Biochemist: The target is an HxlR family transcriptional regulator from Actinomycetes.

Target sequence: METEDGTSTTPGEPGVTGDRRGDLFSPDCPTRRLLDRLGTKWTSMVVGSLADGGELRFTELRRRAPGISQKMLSTTLQNLVLDGLVARRVEDTVPPRVHYRLTELGASLEIPLSALRDWAQENMARIDDHRTRTEADREVR

Starting minibinder: MSAFIRALREAKNDGDRDAVLDHMEDALDYYAEEGGDDRDFRRALFDALRDAFEYLRARGVRRALRRMYEALRGYDDDREFRELYREVRRA

Computed backbone of the complex, before any changes:
Amino acid sequence: METEDGTSTTPGEPGVTGDRRGDLFSPDCPTRRLLDRLGTKWTSMVVGSLADGGELRFTELRRRAPGISQKMLSTTLQNLVLDGLVARRVEDTVPPRVHYRLTELGASLEIPLSALRDWAQENMARIDDHRTRTEADREVR
Amino acid sequence: MSAFIRALREAKNDGDRDAVLDHMEDALDYYAEEGGDDRDFRRALFDALRDAFEYLRARGVRRALRRMYEALRGYDDDREFRELYREVRRA
Repeated sequence: METEDGTSTTPGEPGVTGDRRGDLFSPDCPTRRLLDRLGTKWTSMVVGSLADGGELRFTELRRRAPGISQKMLSTTLQNLVLDGLVARRVEDTVPPRVHYRLTELGASLEIPLSALRDWAQENMARIDDHRTRTEADREVR
Repeated sequence: MSAFIRALREAKNDGDRDAVLDHMEDALDYYAEEGGDDRDFRRALFDALRDAFEYLRARGVRRALRRMYEALRGYDDDREFRELYREVRRA
């Protein structure tokens, strides 16, 4: 190794953030923490559904997200409410009704999420085709 | 008896199809949000949903049955709800 410098480096120091190589791998990295919170496809679908539909009830969200179980939607909504991305409102009826909408912060999150969905729409066929050809080549050989 | 189940039954007794569907969705929302912890509520809800299905099927309104079908989609984790969903879909 050709380092002529005997000084210690900062890689791996406790509590240090902002190291270019450590940003995505640090537990404190905001991007990593956000991706952990968004960890299911259902978060993107719920945020997108609320952006499109405005204020929605649980059953309305379920109809907009085919394939989601009631348990998964409930968990997704609870986490979004806890994180301040979705607001929960109780309508004063008997029995009461609960409505969900994006907060201002949640609406701002839809911008990058929408871009990701657009990218997927444009590119997944190509990705799928490549995988299929690669798998077929392995099976022949 | 839960206010959700009472509202559903009263709507059926009044012959108000739209109210039956609205209260069905209200009760399902409550079930999903509060979880299935309350076995007595869960049992009462399932019985009320089956009664609502029979009421709507007897009147032959396809739009109402479609709305019920869509409300039940996604409650697949529960065997009885899954079977009811399949019955509503076939009707």

Structural biologist: All the structures and binding effects here are computed, not measured.

Biochemist: The first step swaps the binder's Leu72Ile and Arg73Gln. What happens?

Structural biologist: The calculation disfavors it, and the starting design remains the current lead. In helix 4, Leu72 has no lasting target contact, while Arg73 hydrogen-bonds to target Arg62 through its backbone. Glutamine could do likewise, and the variant cannot be placed reliably, so the cause is unclear.

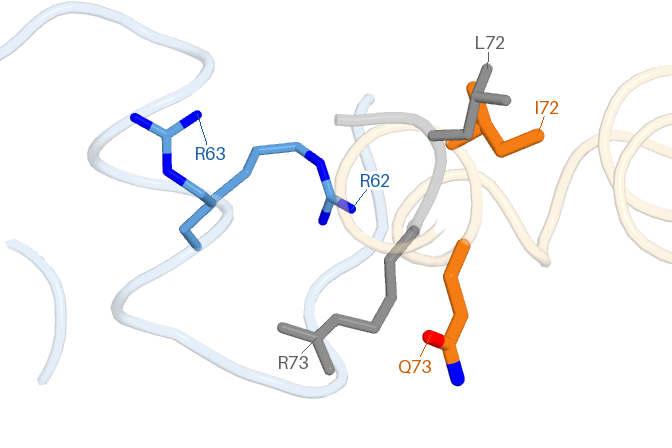
Arg73Gln and Leu72Ile near target Arg62 and Arg63, with old side chains gray, new ones orange and target residues blue. Here and below, any dashes link polar atoms that lie close in one sampled model; the text goes by what most predictions agree on, which may be fewer bonds.

Biochemist: What about Ala7Leu with Ala32Ile?

Structural biologist: That pair is predicted to be deleterious. Ala7 in helix 1 grazes target Pro95, and Ala32 in helix 2 rests against target Phe58 and Gln70. The binding position becomes uncertain, perhaps because larger side chains crowd these spots.

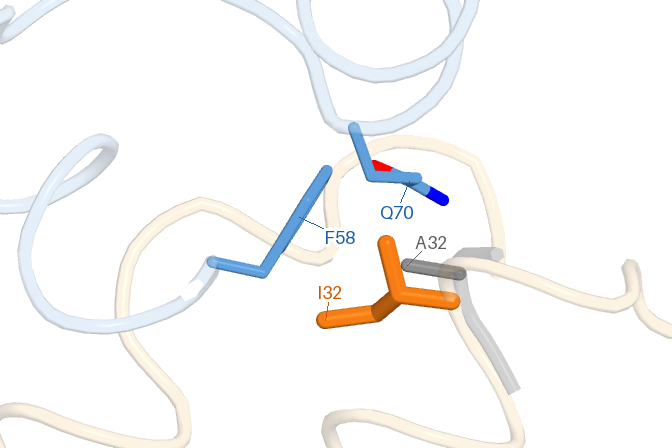
Ala32Ile beside target Phe58 and Gln70.

Biochemist: And Ala32Ile with Arg73Tyr and Asp77Glu?

Structural biologist: Inferior by the score, again without a dependable pose. Loop residue Asp77 only brushes target Lys71 beforehand. Ile32 recurs, which hints that a branched side chain fits poorly there, though it never appears alone.

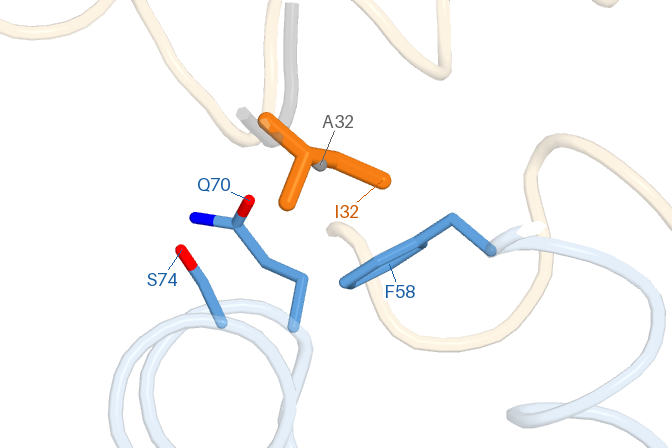
Ala32Ile with target Phe58, Gln70 and Ser74.

Biochemist: Next come Ala3Ile, Ala32Gly and Gly74Ala.

Structural biologist: The calculation favors them, and this becomes the current lead. Ile3 reaches target Val94 as well as Pro95, a nonpolar patch suited to it. Gly32 only skims target Phe58 and Gln70. Ala74 trades glycine's backbone bond with target Gln70 for one with Arg62, which it also leans on. Binder Tyr75 gains a hydrogen bond to target Thr59, while Glu25 loses its salt bridge to target Arg63. The binder seems to settle differently, but no single swap can claim the gain.

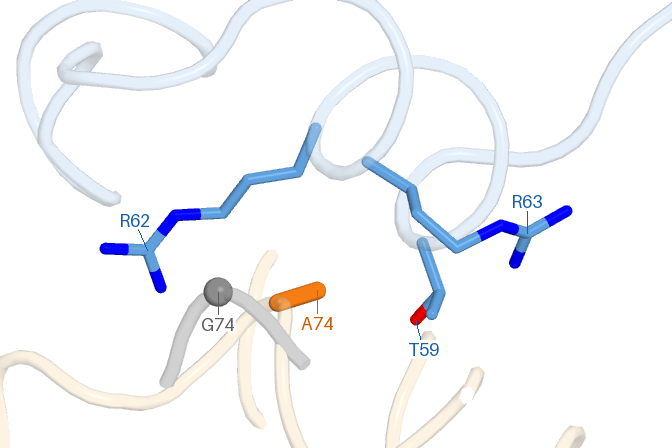
Gly74Ala near target Thr59, Arg62 and Arg63, with the old binder laid onto the new pose.

Biochemist: How do Glu25Leu and Ala71Ile fare?

Structural biologist: They are far superior by the score, and both join the current lead. In helix 2, Glu25 by now merely grazes target Arg57, whereas Leu25 nestles against Arg57 and Thr59. Leucine plausibly suits the hydrocarbon parts of those side chains better than a poorly paired charge does. Binder position 71 stays at the fringe of target Thr59, though isoleucine might help within the fold.

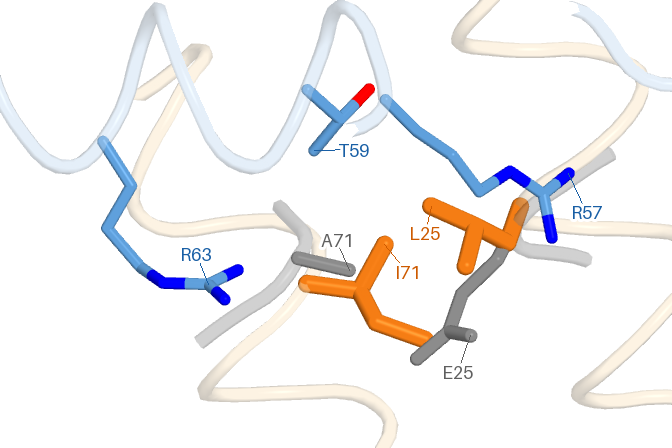
Glu25Leu and Ala71Ile near target Arg57, Thr59 and Arg63.

Biochemist: Then Asp22Ser, Asp29Asn and Ala74Gly?

Structural biologist: Strongly disfavored by the calculation, with no trustworthy pose. Asp22 is peripheral, but Asp29 forms a salt bridge with target Arg57 and hydrogen-bonds to Thr59's backbone and side chain. Asparagine lacks the charge, a likely cost. Gly74 also gives up the methyl group lying against target Arg62 and Arg63.

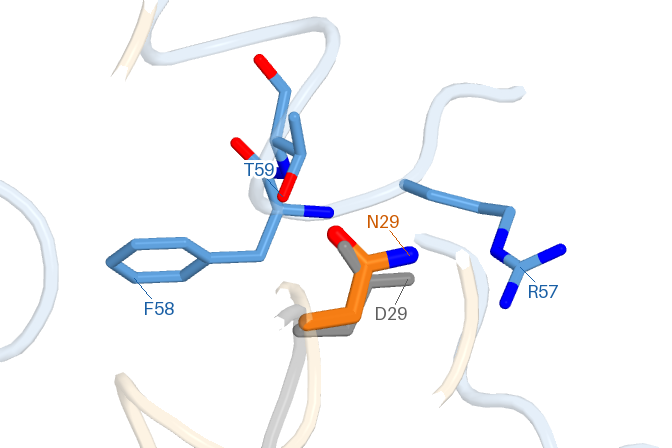
Asp29Asn laid onto the earlier pose, with target Arg57, Phe58 and Thr59.

Biochemist: What do Phe4Tyr and Tyr75Trp do?

Structural biologist: They are predicted to be beneficial and enter the current lead. Tyr4 keeps phenylalanine's contact with target Pro95 and adds a hydrogen bond to Pro96's backbone. In helix 4, Trp75 retains tyrosine's hydrogen bond to target Thr59 and contact with Arg62, and extends to Phe58 and Gln70. Its broader ring probably covers this surface more fully.

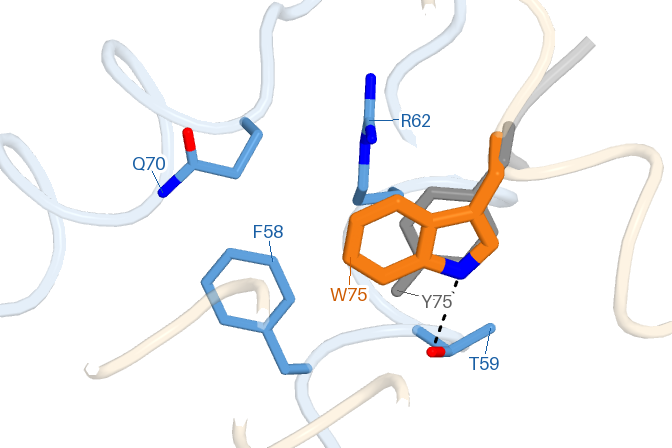
Tyr75Trp among target Phe58, Thr59, Arg62 and Gln70.

Biochemist: Now Leu21Ala, Phe46Leu and Tyr85Leu.

Structural biologist: The result is inferior by the score. These positions, in helices 2, 3 and 5, have no sustained target contact before or after, so the interface offers no explanation. Smaller side chains may loosen the binder's core.

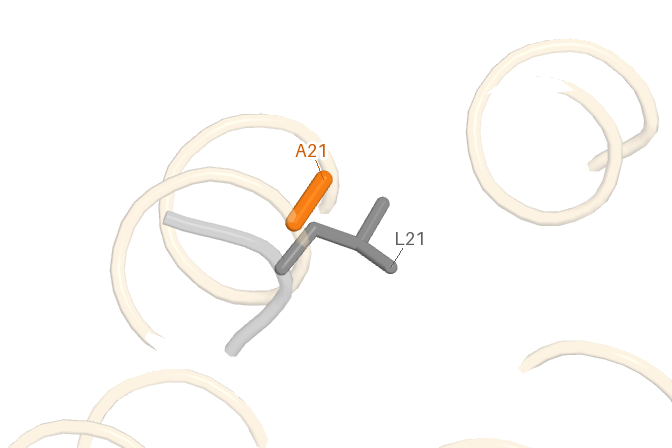
Leu21Ala, with no target residue close enough to draw.

Biochemist: What about Ala19Arg and His23Arg?

Structural biologist: They are predicted to be highly deleterious. Ala19 makes no stable target contact, and His23 just brushes target Val94 and Pro95. The variant's placement is uncertain, but added positive charge on helix 2 could be repelled by this arginine-rich target surface.

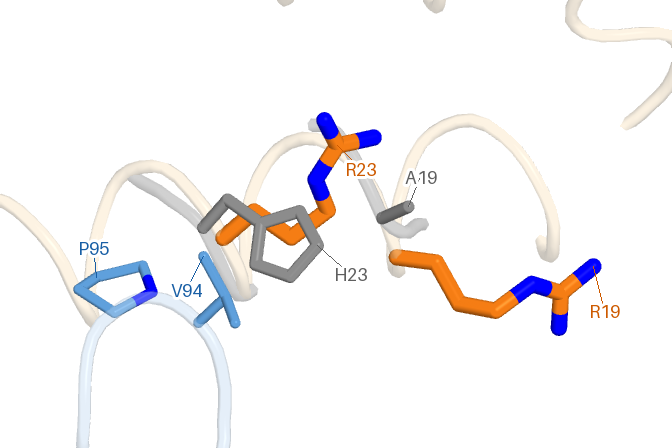
His23Arg and Ala19Arg near target Val94 and Pro95.

Biochemist: And Leu25Phe with Leu28Met?

Structural biologist: The calculation disfavors them. Phe25 keeps leucine's contacts and adds target Glu60, while position 28 still only skirts target Thr59. However, binder Trp75 loses its hydrogen bond to Thr59, so the new side chains may disturb the fit around that threonine.

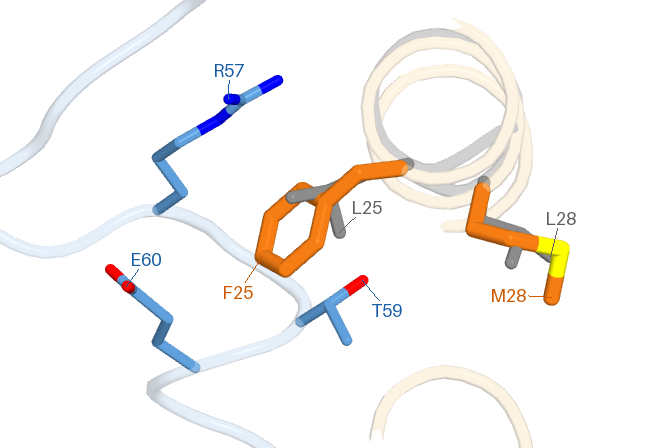
Leu25Phe and Leu28Met near target Arg57, Thr59 and Glu60.

Biochemist: How about Glu33Val and Asp77Leu?

Structural biologist: That combination is predicted to be deleterious. Glu33 in helix 2 forms a salt bridge with target Arg88 and hydrogen-bonds to Tyr100, whereas valine simply lies against Phe58 and Tyr100. Leu77 exchanges a salt bridge with target Arg62 for contact with Gly67. Binder Asp78 takes over Arg62, but the nonpolar contacts apparently cannot replace the polar ones.

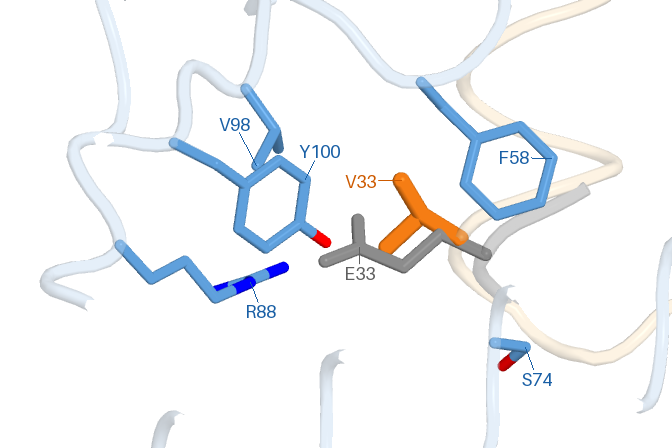
Glu33Val with target Phe58, Arg88 and Tyr100.

Biochemist: The next step is Asp26Asn, Asp29Glu and Glu33Gln.

Structural biologist: It is far inferior by the score. Asp26 pairs with target Arg57 and Arg97, but asparagine manages only a hydrogen bond to Arg57. Gln33 loses the links to target Arg88 and Tyr100. Glu29 preserves aspartate's interactions and adds some, so the two lost charges are the likelier cause.

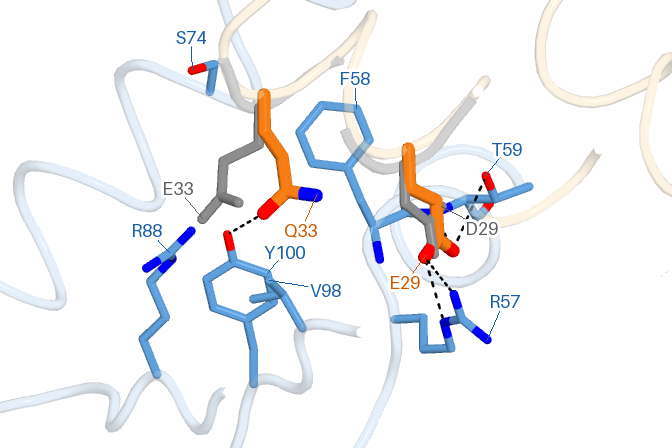
Glu33Gln and Asp29Glu near target Arg57, Thr59, Arg88 and Tyr100.

Biochemist: What of Ile3Val and Tyr31His?

Structural biologist: They are predicted to be neutral, and the current lead stands. Valine touches target Pro95 as isoleucine does. His31 hydrogen-bonds to target Gln70, which Tyr31 hardly reaches, yet the extra bonding brings no net gain.

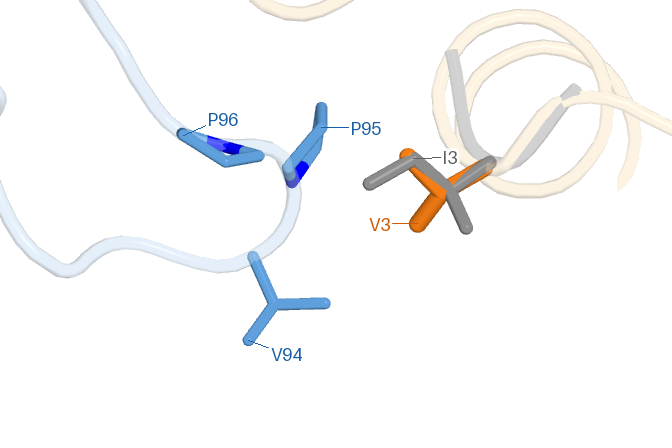
Ile3Val beside target Val94, Pro95 and Pro96.

Biochemist: And Tyr4Leu with Glu33Pro?

Structural biologist: The calculation disfavors them heavily and finds no convincing pose. Leucine cannot make Tyr4's hydrogen bond to target Pro96. Proline removes the carboxylate serving target Arg88 and Tyr100, and may also distort helix 2.

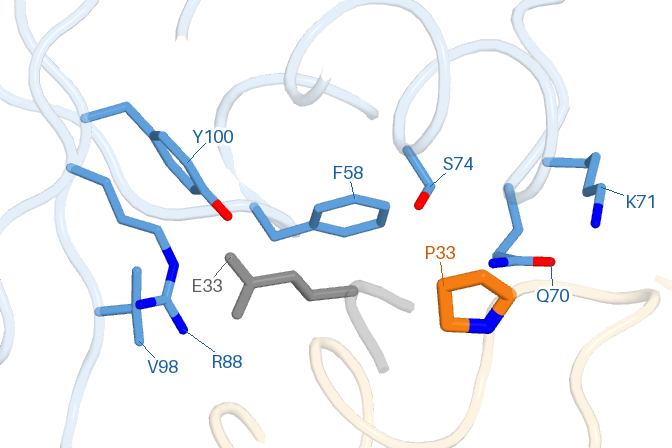
Glu33Pro laid onto the earlier pose, near target Ser74, Arg88 and Tyr100.

Biochemist: What happens with Tyr4Phe and Glu34Ile?

Structural biologist: The score is about unchanged, so neither is kept. Phe4 loses the hydrogen bond but rests on target Pro95 and Pro96. Ile34 brushes target Ser74, where glutamate has no consistent contact. Tyrosine's hydroxyl looks dispensable, suggesting that Trp75 matters more in their earlier joint gain.

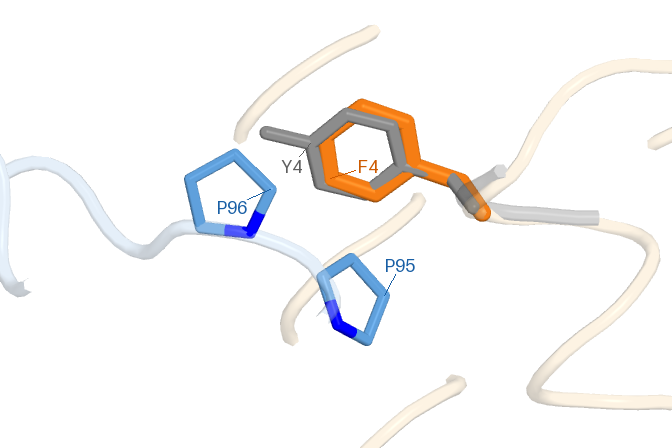
Tyr4Phe against target Pro95 and Pro96.

Biochemist: Then Leu25Glu with Trp75Gln?

Structural biologist: They are predicted to be severely deleterious. Glu25 forms a salt bridge with target Arg63 and a hydrogen bond to Thr59, but Gln75 only grazes target Arg62 and Gln70, losing Phe58 and Thr59. The new polar links seem a poor return for the packing that leucine and tryptophan provide.

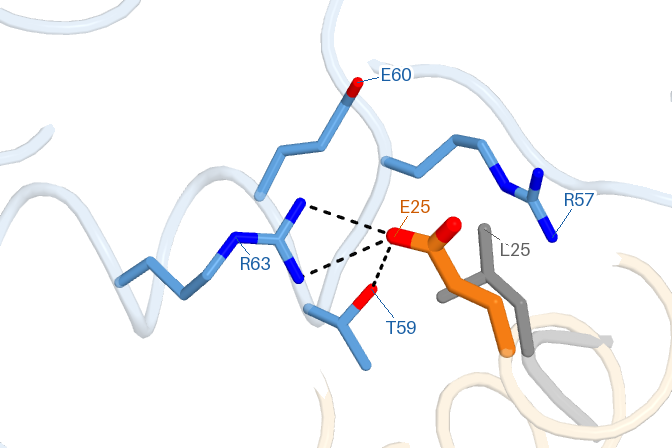
Leu25Glu among target Arg57, Thr59, Glu60 and Arg63.

Biochemist: Which design comes out best overall?

Structural biologist: The one carrying Ala3Ile, Phe4Tyr, Glu25Leu, Ala32Gly, Ala71Ile, Gly74Ala and Tyr75Trp. It is far superior to the start by the score, and its interface is confidently predicted.

Final sequence: MSIYIRALREAKNDGDRDAVLDHMLDALDYYGEEGGDDRDFRRALFDALRDAFEYLRARGVRRALRRMYEILRAWDDDREFRELYREVRRA

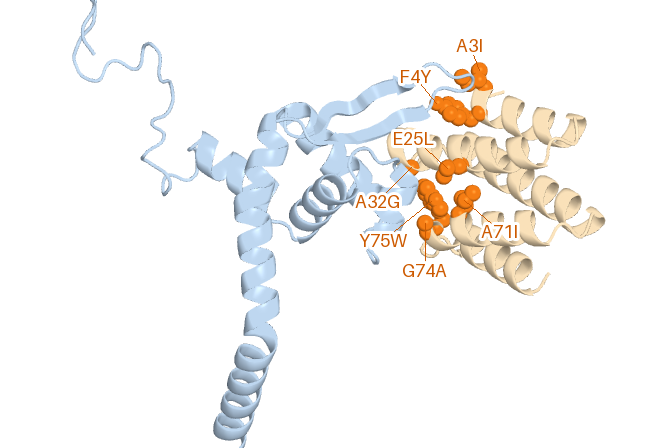
The final complex, with the target pale blue, the binder pale orange and the changed side chains as orange spheres.

Biochemist: So what does this target want from a binder?

Structural biologist: The predictions favor acidic side chains around snug nonpolar contacts, though the swaps come in groups, so individual roles are inferred. On helix 2, Asp26, Asp29 and Glu33 meet target Arg57, Arg97 and Arg88 and bond to Thr59 and Tyr100. In the loops, binder Asp37 and Asp77 pair with target Lys71 and Arg62.

For packing, they favor leucine at binder position 25 against target Arg57 and Thr59, and tryptophan at 75 across target Phe58, Arg62 and Gln70. Target Pro95 suits isoleucine or valine at binder position 3 and an aromatic ring at 4. Small residues fit best at binder positions 32 and 74, with glycine and alanine in the final design.

They argue against neutralizing the acids, adding arginines to helix 2, putting isoleucine at 32 or proline at 33, enlarging Leu25, and trimming the binder's large hydrophobic residues, even away from the target.